The target is the putative monooxygenase YcnE: MVTLIARLPIVEGRMDEALAAFKALMPEVAKEEGTVLYSLNVEKGNPNTLVVVEQYRDKESLKFHSSTPYLKEFFEKSASFTSGKTEIVIMEEISGV

The starting binder is a nanobody of 123 residues: QLQLQESGPGLVKPSETLSLTCTVSGGSITLQIYFWGWIRQPPGKGLEWIGDIFSTTLTDYNPSLENRVTISVDTSKNQFSLKLSSVTAADTAVYYCARIRSLRPGSLGADVRGQGTLVTVSS

The two are predicted to dock like this:
């Protein structure tokens, strides 16, 4: 199981654009067999930071997700609503329930 | 406009380490949606996937090579590298750096690839 956290800094006043882009993305991600979790969150105390918590069955499943045309489209649109680089932390799950 | 260019020695002695660098231009290797990796083609044979790296830290290696392979990233130079230790004549091949997708077989999932560099293992 590969666990990933992505932190997207959103330009103040452009949260609606960001949420609309995720609304288009998430139904496509939901169809991915190897994607176990794809959870969009706002960071408490940082209202302009979106956090995606992601889990994939294996590295191939992450590679599939990363290779999709709808993720590429999302990334291209994100230039208009992100205020900085998306920060990614990749983890290997030790234990889960 | 994305371009990948291999560099490194074309001749390596047996038992030594093959070391190649890929320079990426027209795009950033820190883009979190891409895998960056290496494939090779031995003379008269098909393409073989060596391995790749995602987000500078998540490596995936061909099981037949995994004990000898290291792939790493230098974000300051927009480069990634291959080290293959303990080489033999069987490691003689044209080596390509590539942007890797999950789609296999065919190009072994490479959607953008360098020109390739021949590395000969010979005393």
């Amino acid at each position: 199981m590969v666990t990933l956290i992505a932190r997207l800094p959103i330009v103040e006043g452009r949260m609606d654009e960001a949420l609309a882009a995720f609304k288009a993305l998430m139904p496509e991600v939901a169809k991915e067999e190897g994607t176990v979790l794809y959870s969009l969150n706002v960071e408490k105390g940082n209202p302009n930071t979106l956090v995606v918590v992601e889990q994939y069955r294996d590295k191939e499943s992450l590679k599939f997700h990363s290779s999709t045309p709808y993720l590429k489209e999302f990334f291209e649109k994100s230039a208009s609503f992100t205020s900085g680089k998306t920060e990614i932390v990749i983890m290997e799950e030790i234990s889960g329930v | 406009q994305l371009q990948l260019q291999e560099s490194g020695p074309g001749l390596v002695k047996p038992s030594e380490t093959l070391s190649l660098t890929c320079t990426v231009s027209g795009g950033s290797i820190t883009l979190q949606i891409y895998f960056w990796g290496w494939i090779r083609q031995p003379p008269g044979k098909g393409l073989e996937w060596i391995g790749d790296i995602f987000s500078t830290t998540l490596t995936d290696y061909n099981p037949s090579l995994e004990n000898r392979v290291t792939i790493s990233v230098d974000t300051s130079k927009n480069q990634f590298s291959l080290k293959l230790s303990s080489v033999t004549a069987a490691d003689t091949a044209v080596y390509y750096c590539a942007r890797i997708r999950s789609l296999r077989p065919g190009s072994l999932g490479a959607d953008v690839r360098g020109q390739g560099t021949l590395v000969t293992v010979s005393s």

The site on YcnE combines a helical stretch, from Lys59 to Phe75, with strand residues including Ile88 and Ile90. It offers hydrophobic side chains such as Leu62, Phe64 and Leu71 alongside the charged Lys59, Glu60 and Lys63. The nanobody reaches it with all three binding loops, CDR1, CDR2 and CDR3. Numbering runs sequentially along each chain and follows no antibody scheme.

Every structure and every effect on binding here is computed, from a model's assessment of the interface, rather than measured. Each variant is built on the best design so far, the baseline, and compared with it.

The first variant changes the binder's isoleucine 33 to leucine and threonine 59 to tyrosine, and it comes out behind in the prediction. In the baseline, Ile33 of CDR1 rests against the target's Leu71, Lys72 and Phe75, while Thr59 of CDR2 makes a backbone hydrogen bond with the target's Lys59. The variant cannot be placed reliably on the target, so there are no new contacts to interpret, and neither edit can be blamed alone. Both are dropped.

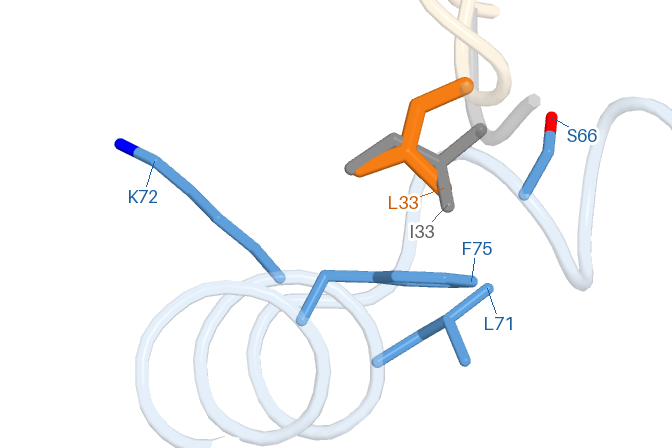
Isoleucine 33 to leucine beside the target's Leu71, Lys72 and Phe75, with the old side chain in gray, the new one in orange and target residues in blue. In every panel, a dashed line is a polar contact in that particular model; the description keeps to bonds found in a majority of the models.

Changing serine 102 to leucine in CDR3 improves predicted binding. The serine already touches the target's Lys63 and Phe64. Leucine keeps both, extends to Glu60 and gains a backbone hydrogen bond with Ser67, while a close approach between the binder's Asp60 and the target's Glu60, both negative, disappears. The larger hydrophobic side chain probably covers the aromatic ring and the hydrocarbon stems of the charged residues more fully. Leu102 joins the baseline.

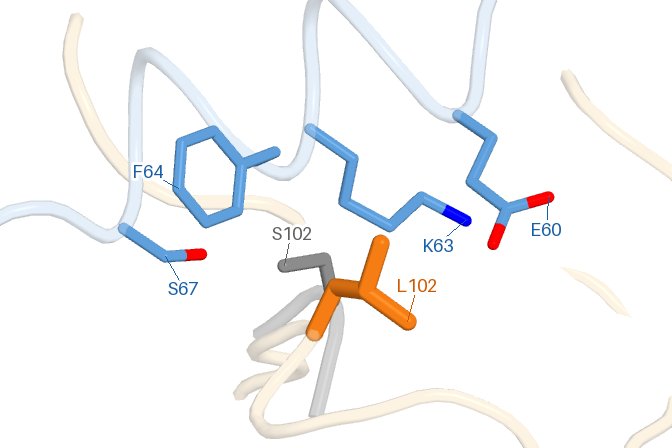
Serine 102 to leucine, with the target's Glu60, Lys63, Phe64 and Ser67.

Tyrosine 34 to phenylalanine, paired with leucine 58 to valine, is strongly disfavored by the calculation. Tyr34 in CDR1 only grazes the target's Lys72, whereas Leu58 in CDR2 lies against its Lys59 and Ile90. No dependable arrangement emerges for the variant. Valine may be too short to reach those neighbors, or the lost tyrosine hydroxyl may matter to the loop's shape, but the pair does not separate these possibilities.

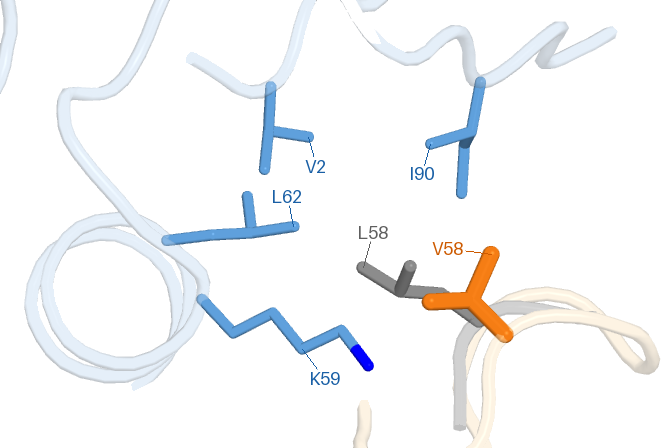
Leucine 58 to valine, near the target's Val2, Lys59, Leu62 and Ile90.

Next is aspartate 60 to phenylalanine in CDR2, which sharply reduces predicted binding. The aspartate sits against the target's Lys59 and forms a salt bridge with Lys63. With phenylalanine there, the model cannot settle on a complex. A negative charge suits a place beside two lysines, and a bulky neutral ring is probably a poor substitute. The baseline keeps its aspartate.

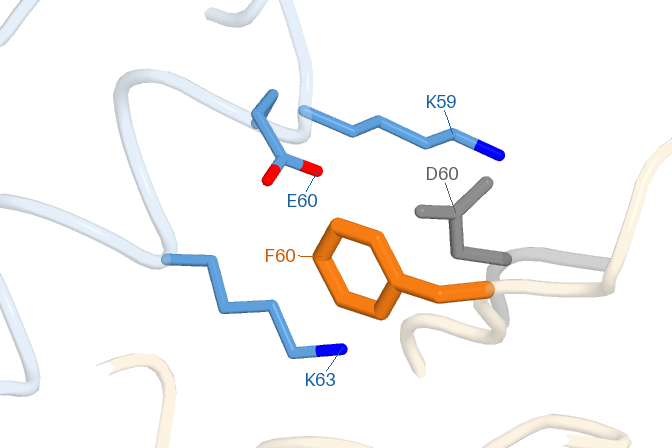
Aspartate 60 to phenylalanine, with the target's Lys59, Glu60 and Lys63.

With leucine 58 to tyrosine, predicted binding is essentially unchanged. Tyrosine retains the contacts with the target's Lys59 and Ile90, adds Val2 and Leu62, and hydrogen bonds to Glu92. The binder's Phe54 also picks up the target's Leu4. The contacts do not explain why all this brings no gain, a reminder that a busier interface need not be a better one. Leu58 stays.

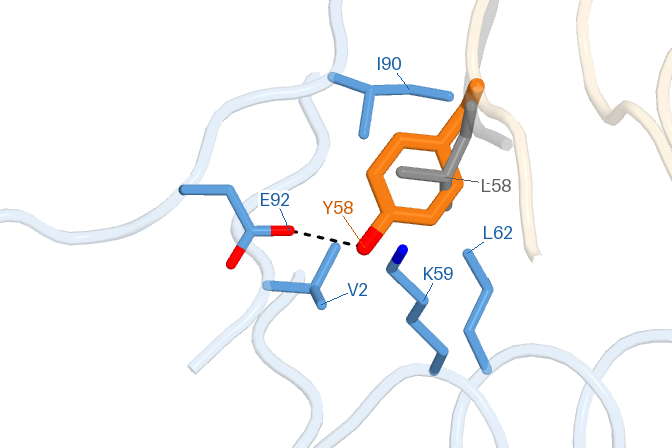
Leucine 58 to tyrosine among the target's Val2, Lys59, Leu62, Ile90 and Glu92.

A variant combining aspartate 60 to serine with leucine 102 to glycine is far inferior by the score. Ser60 loses the salt bridge to the target's Lys63 and only brushes Lys59. Gly102 gives up the leucine's packing, leaving a faint touch on the target's Ser67. The neighboring binder residue Leu103 now meets the target's Phe64, apparently without making up the difference. Either loss could contribute, and neither edit is kept.

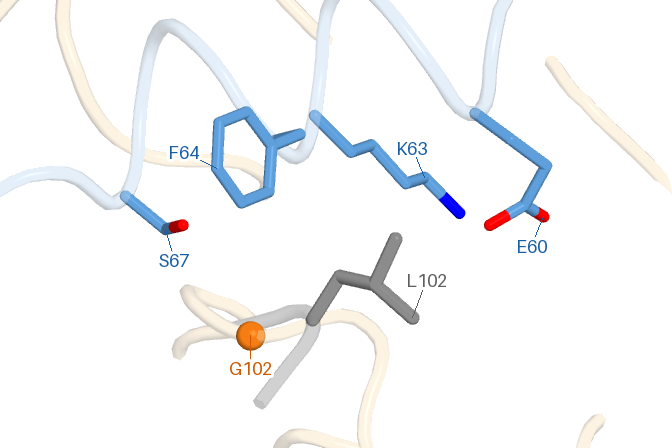
Leucine 102 to glycine, with the target's Glu60, Lys63, Phe64 and Ser67.

Two CDR2 edits, aspartate 52 to tryptophan and serine 55 to tyrosine, are together predicted to diminish binding greatly. In the baseline, Asp52 makes its own salt bridge with the target's Lys63, and Ser55 hardly reaches Ile88 and Ile90. The variant's placement is too uncertain to read. Swapping a paired charge for the largest side chain is a plausible cause, although the tyrosine could also crowd the strand.

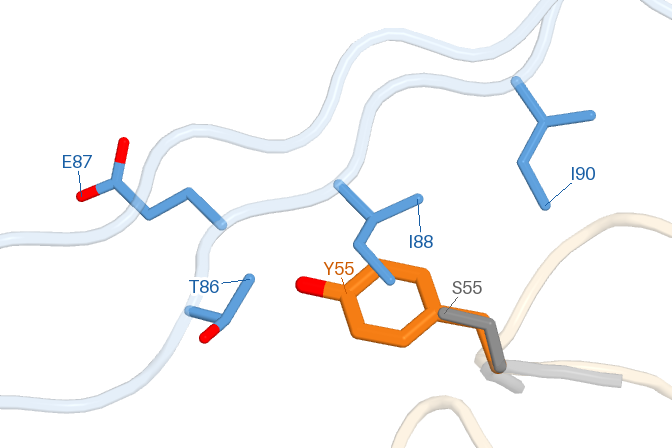
Serine 55 to tyrosine, alongside the target's Thr86, Glu87, Ile88 and Ile90.

Arginine 101 to leucine, in CDR3, comes out far behind the baseline in the prediction. The arginine lies against the target's Ser67 and hydrogen bonds to its backbone. Leucine has a backbone hydrogen bond with Ser67 but lacks the packing, and the binder's Leu102 loses touch with the target's Glu60 and Lys63. This suggests that, in this setting, the edit disturbs how the adjoining part of the loop sits. It is not carried forward.

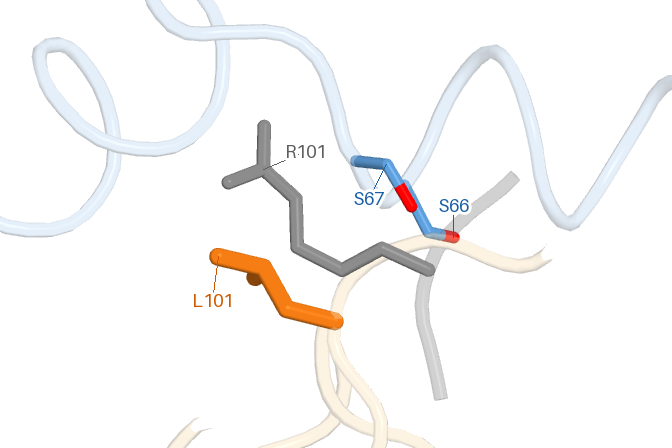
Arginine 101 to leucine, next to the target's Ser66 and Ser67.

The calculation heavily disfavors the next variant, phenylalanine 35 to aspartate in CDR1. The ring normally lies across the target's Leu62 and Lys63, and without it no trustworthy complex is found. An acid near a lysine might look attractive, but this position probably needs a nonpolar surface to cover the leucine and the lysine's stem. Burying a charge there would also mean stripping away its water.

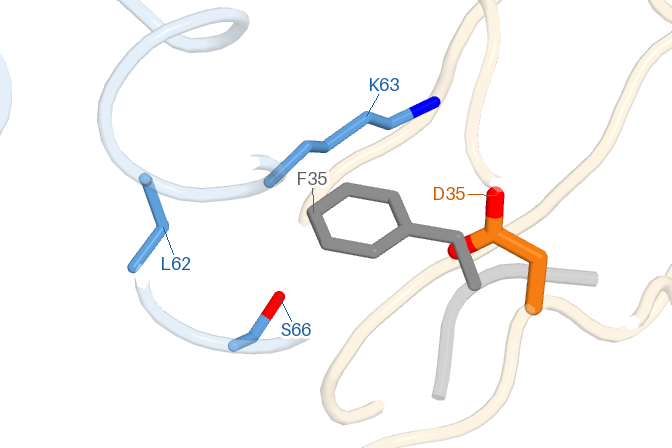
Phenylalanine 35 to aspartate, with the target's Leu62, Lys63 and Ser66.

When threonine 59 to tyrosine is combined with aspartate 60 to tryptophan, predicted binding falls steeply. The original residues supply the backbone hydrogen bond to the target's Lys59 and a salt bridge to Lys63, and the variant has no reliable docked position. The result fits the other variants that remove Asp60, though the tyrosine's share remains unknown because it is not tested alone.

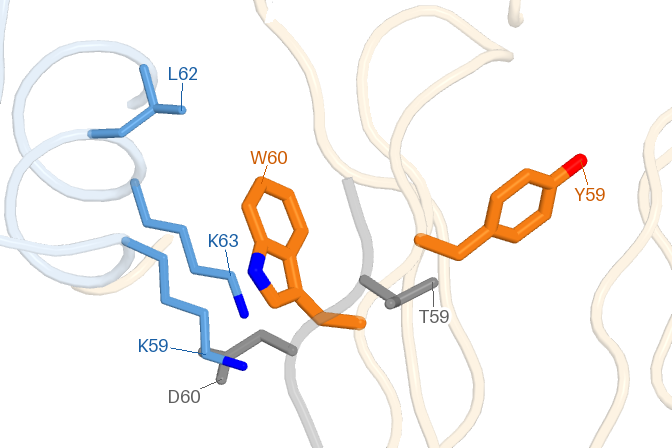
Aspartate 60 to tryptophan and threonine 59 to tyrosine, near the target's Lys59, Leu62 and Lys63.

Arginine 101 to tryptophan is inferior by the score. Tryptophan preserves both the packing and the hydrogen bond at the target's Ser67, and it reaches Lys72 as well. The binder's Asp60 gains packing against the target's Lys63, and its Leu103 against Ser67 and Thr68. However, Leu102 again loses the target's Glu60. That shift may outweigh the additions, but the contacts give no firm explanation. The baseline stands.

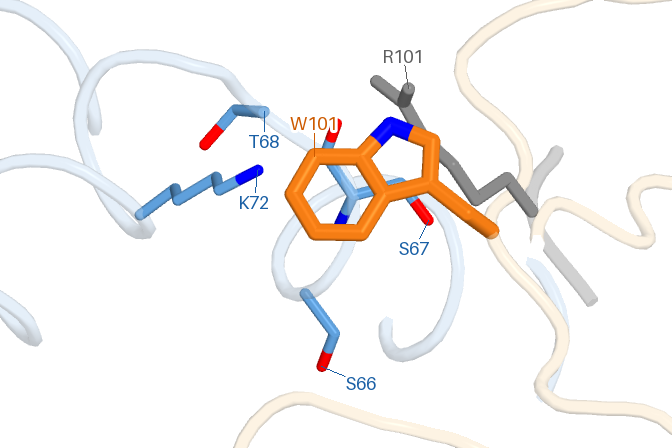
Arginine 101 to tryptophan, with the target's Ser66, Ser67, Thr68 and Lys72.

Changing isoleucine 33 to aspartate leaves predicted binding much reduced. Isoleucine faces the largely hydrophobic patch formed by the target's Leu71, Lys72 and Phe75, and the aspartate variant yields no convincing placement. As at binder position 35, a nearby lysine seems insufficient to compensate for putting a charge against nonpolar side chains. The edit is discarded.

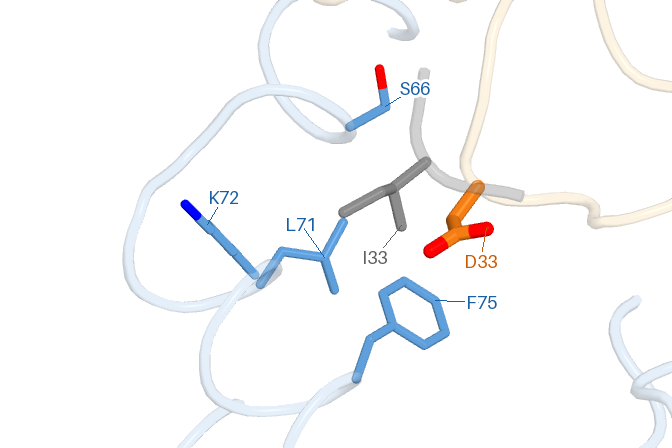
Isoleucine 33 to aspartate, beside the target's Ser66, Leu71, Lys72 and Phe75.

Leucine 102 to threonine is disfavored by the calculation. Where leucine spans the target's Glu60, Lys63 and Phe64, threonine holds no consistent contact at all. The binder's Asp60 gains a salt bridge with the target's Lys59, yet the variant still trails. Since serine also does less well here, the likely lesson is that this spot rewards leucine's length and hydrophobic surface.

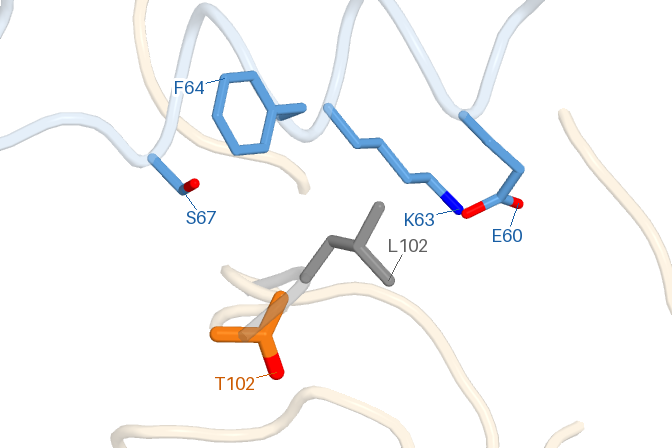
Leucine 102 to threonine, with the target's Glu60, Lys63, Phe64 and Ser67.

Isoleucine 33 to methionine, together with serine 55 to arginine, is predicted to boost binding. Arg55 lies along the target's Ile88 and Ile90, which serine scarcely reached, probably using the hydrocarbon part of its long side chain. Met33 keeps the target's Phe75 but not Leu71 or Lys72. Nearby, the binder's Leu31 lets go of Phe75, and its Gln32 leaves the target's Thr86 and Ile88. Better coverage of the strand may outweigh those losses, although neither edit can be credited separately. Both enter the baseline.

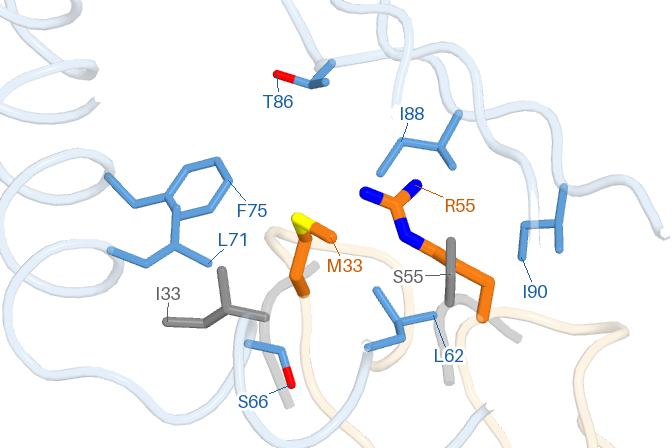
Isoleucine 33 to methionine and serine 55 to arginine, with target residues including Leu71, Phe75, Ile88 and Ile90.

Phenylalanine 54 to valine, in CDR2, falls far behind this new baseline in the prediction. The ring bridges the target's helical Leu62 and strand residue Ile90, and the valine variant cannot be positioned with any certainty. Valine is hydrophobic too, so the missing property is probably the ring's reach or flat shape. Phe54 is retained.

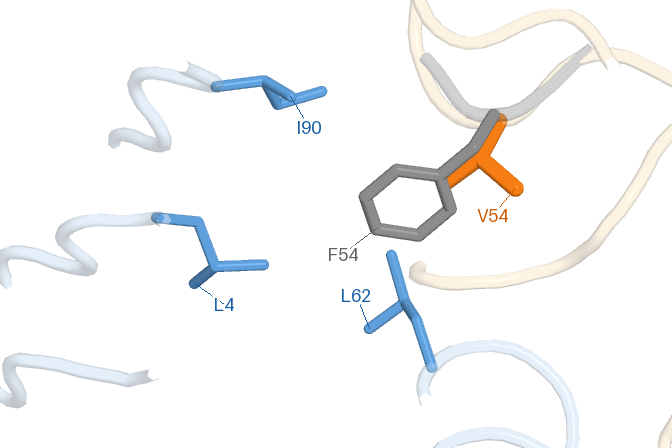
Phenylalanine 54 to valine, laid onto the earlier design's pose, with the target's Leu4, Leu62 and Ile90.

Pairing arginine 101 to leucine with glycine 109 to threonine, both in CDR3, gives a variant that is superior by the score. Leu101 rests against the target's Ser67 in place of the arginine's hydrogen bond to that residue's backbone. Position 109 has no lasting contact with the target before or after. The same leucine fared badly earlier, and these contacts do not explain the reversal. Threonine may restrain the loop more than glycine does, or the presence of Met33 and Arg55 may change what the loop tolerates. Both edits are kept.

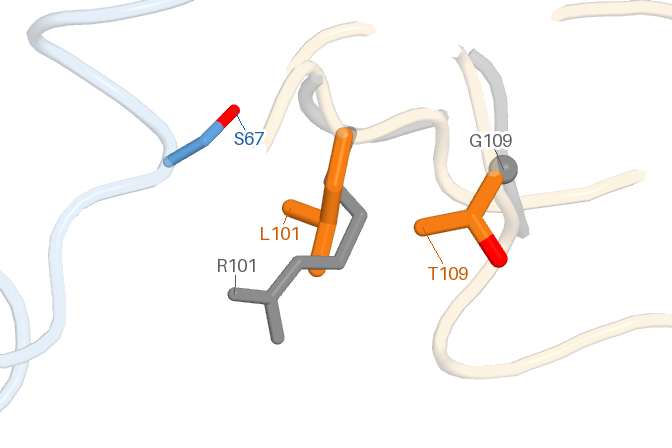
Arginine 101 to leucine and glycine 109 to threonine, with the target's Ser67.

The best design overall therefore carries Met33, Arg55, Leu101, Leu102 and Thr109. It comes out far ahead of the starting nanobody in the prediction, and its interface is modelled with confidence.

Its sequence is: QLQLQESGPGLVKPSETLSLTCTVSGGSITLQMYFWGWIRQPPGKGLEWIGDIFRTTLTDYNPSLENRVTISVDTSKNQFSLKLSSVTAADTAVYYCARILLLRPGSLTADVRGQGTLVTVSS

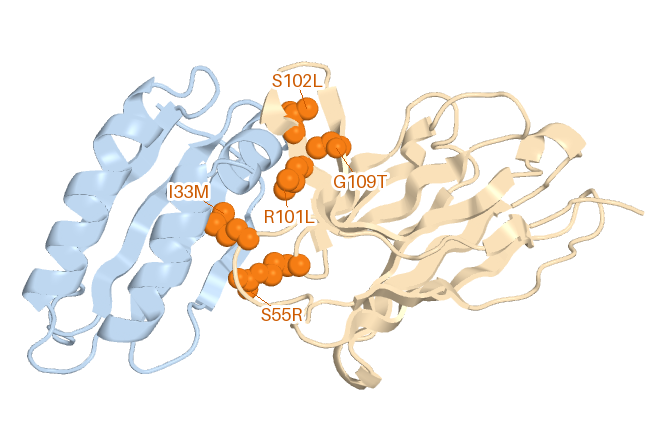
The whole final complex, with the target in pale blue, the binder in pale orange and the side chains that differ from the start as orange spheres.

Against this site, the predictions favor a binder that pairs acidic side chains with the target's Lys63 and surrounds them with nonpolar packing. The binder's Asp52 and Asp60 both form salt bridges to that lysine, and every variant that removes either does much worse, though only Asp60 is tested alone. Phe35 and Phe54 cover the target's Leu62, with Phe54 extending to Ile90. Binder position 58 accepts leucine or tyrosine about equally, next to the backbone hydrogen bond between Thr59 and the target's Lys59.

Around that center, the calculations prefer side chains with some length and hydrophobic surface. Leucine at binder position 102 covers the target's Glu60, Lys63 and Phe64, and is the one gain traced to a single edit. Methionine at 33, which meets the target's Leu71, Phe75 and Ile88 in the final model, is favored in company with arginine at 55 over Ile88 and Ile90. Leucine at 101 is favored only in the design that also has those two residues and Thr109.

The predictions argue against aspartate at binder positions 33 and 35, small side chains at 54 and 102, and aromatic rings in place of the salt-bridging acids. They also give no reward for extra contacts as such: added bulk is favored only in some places, and only with the charge pairs and central rings left intact.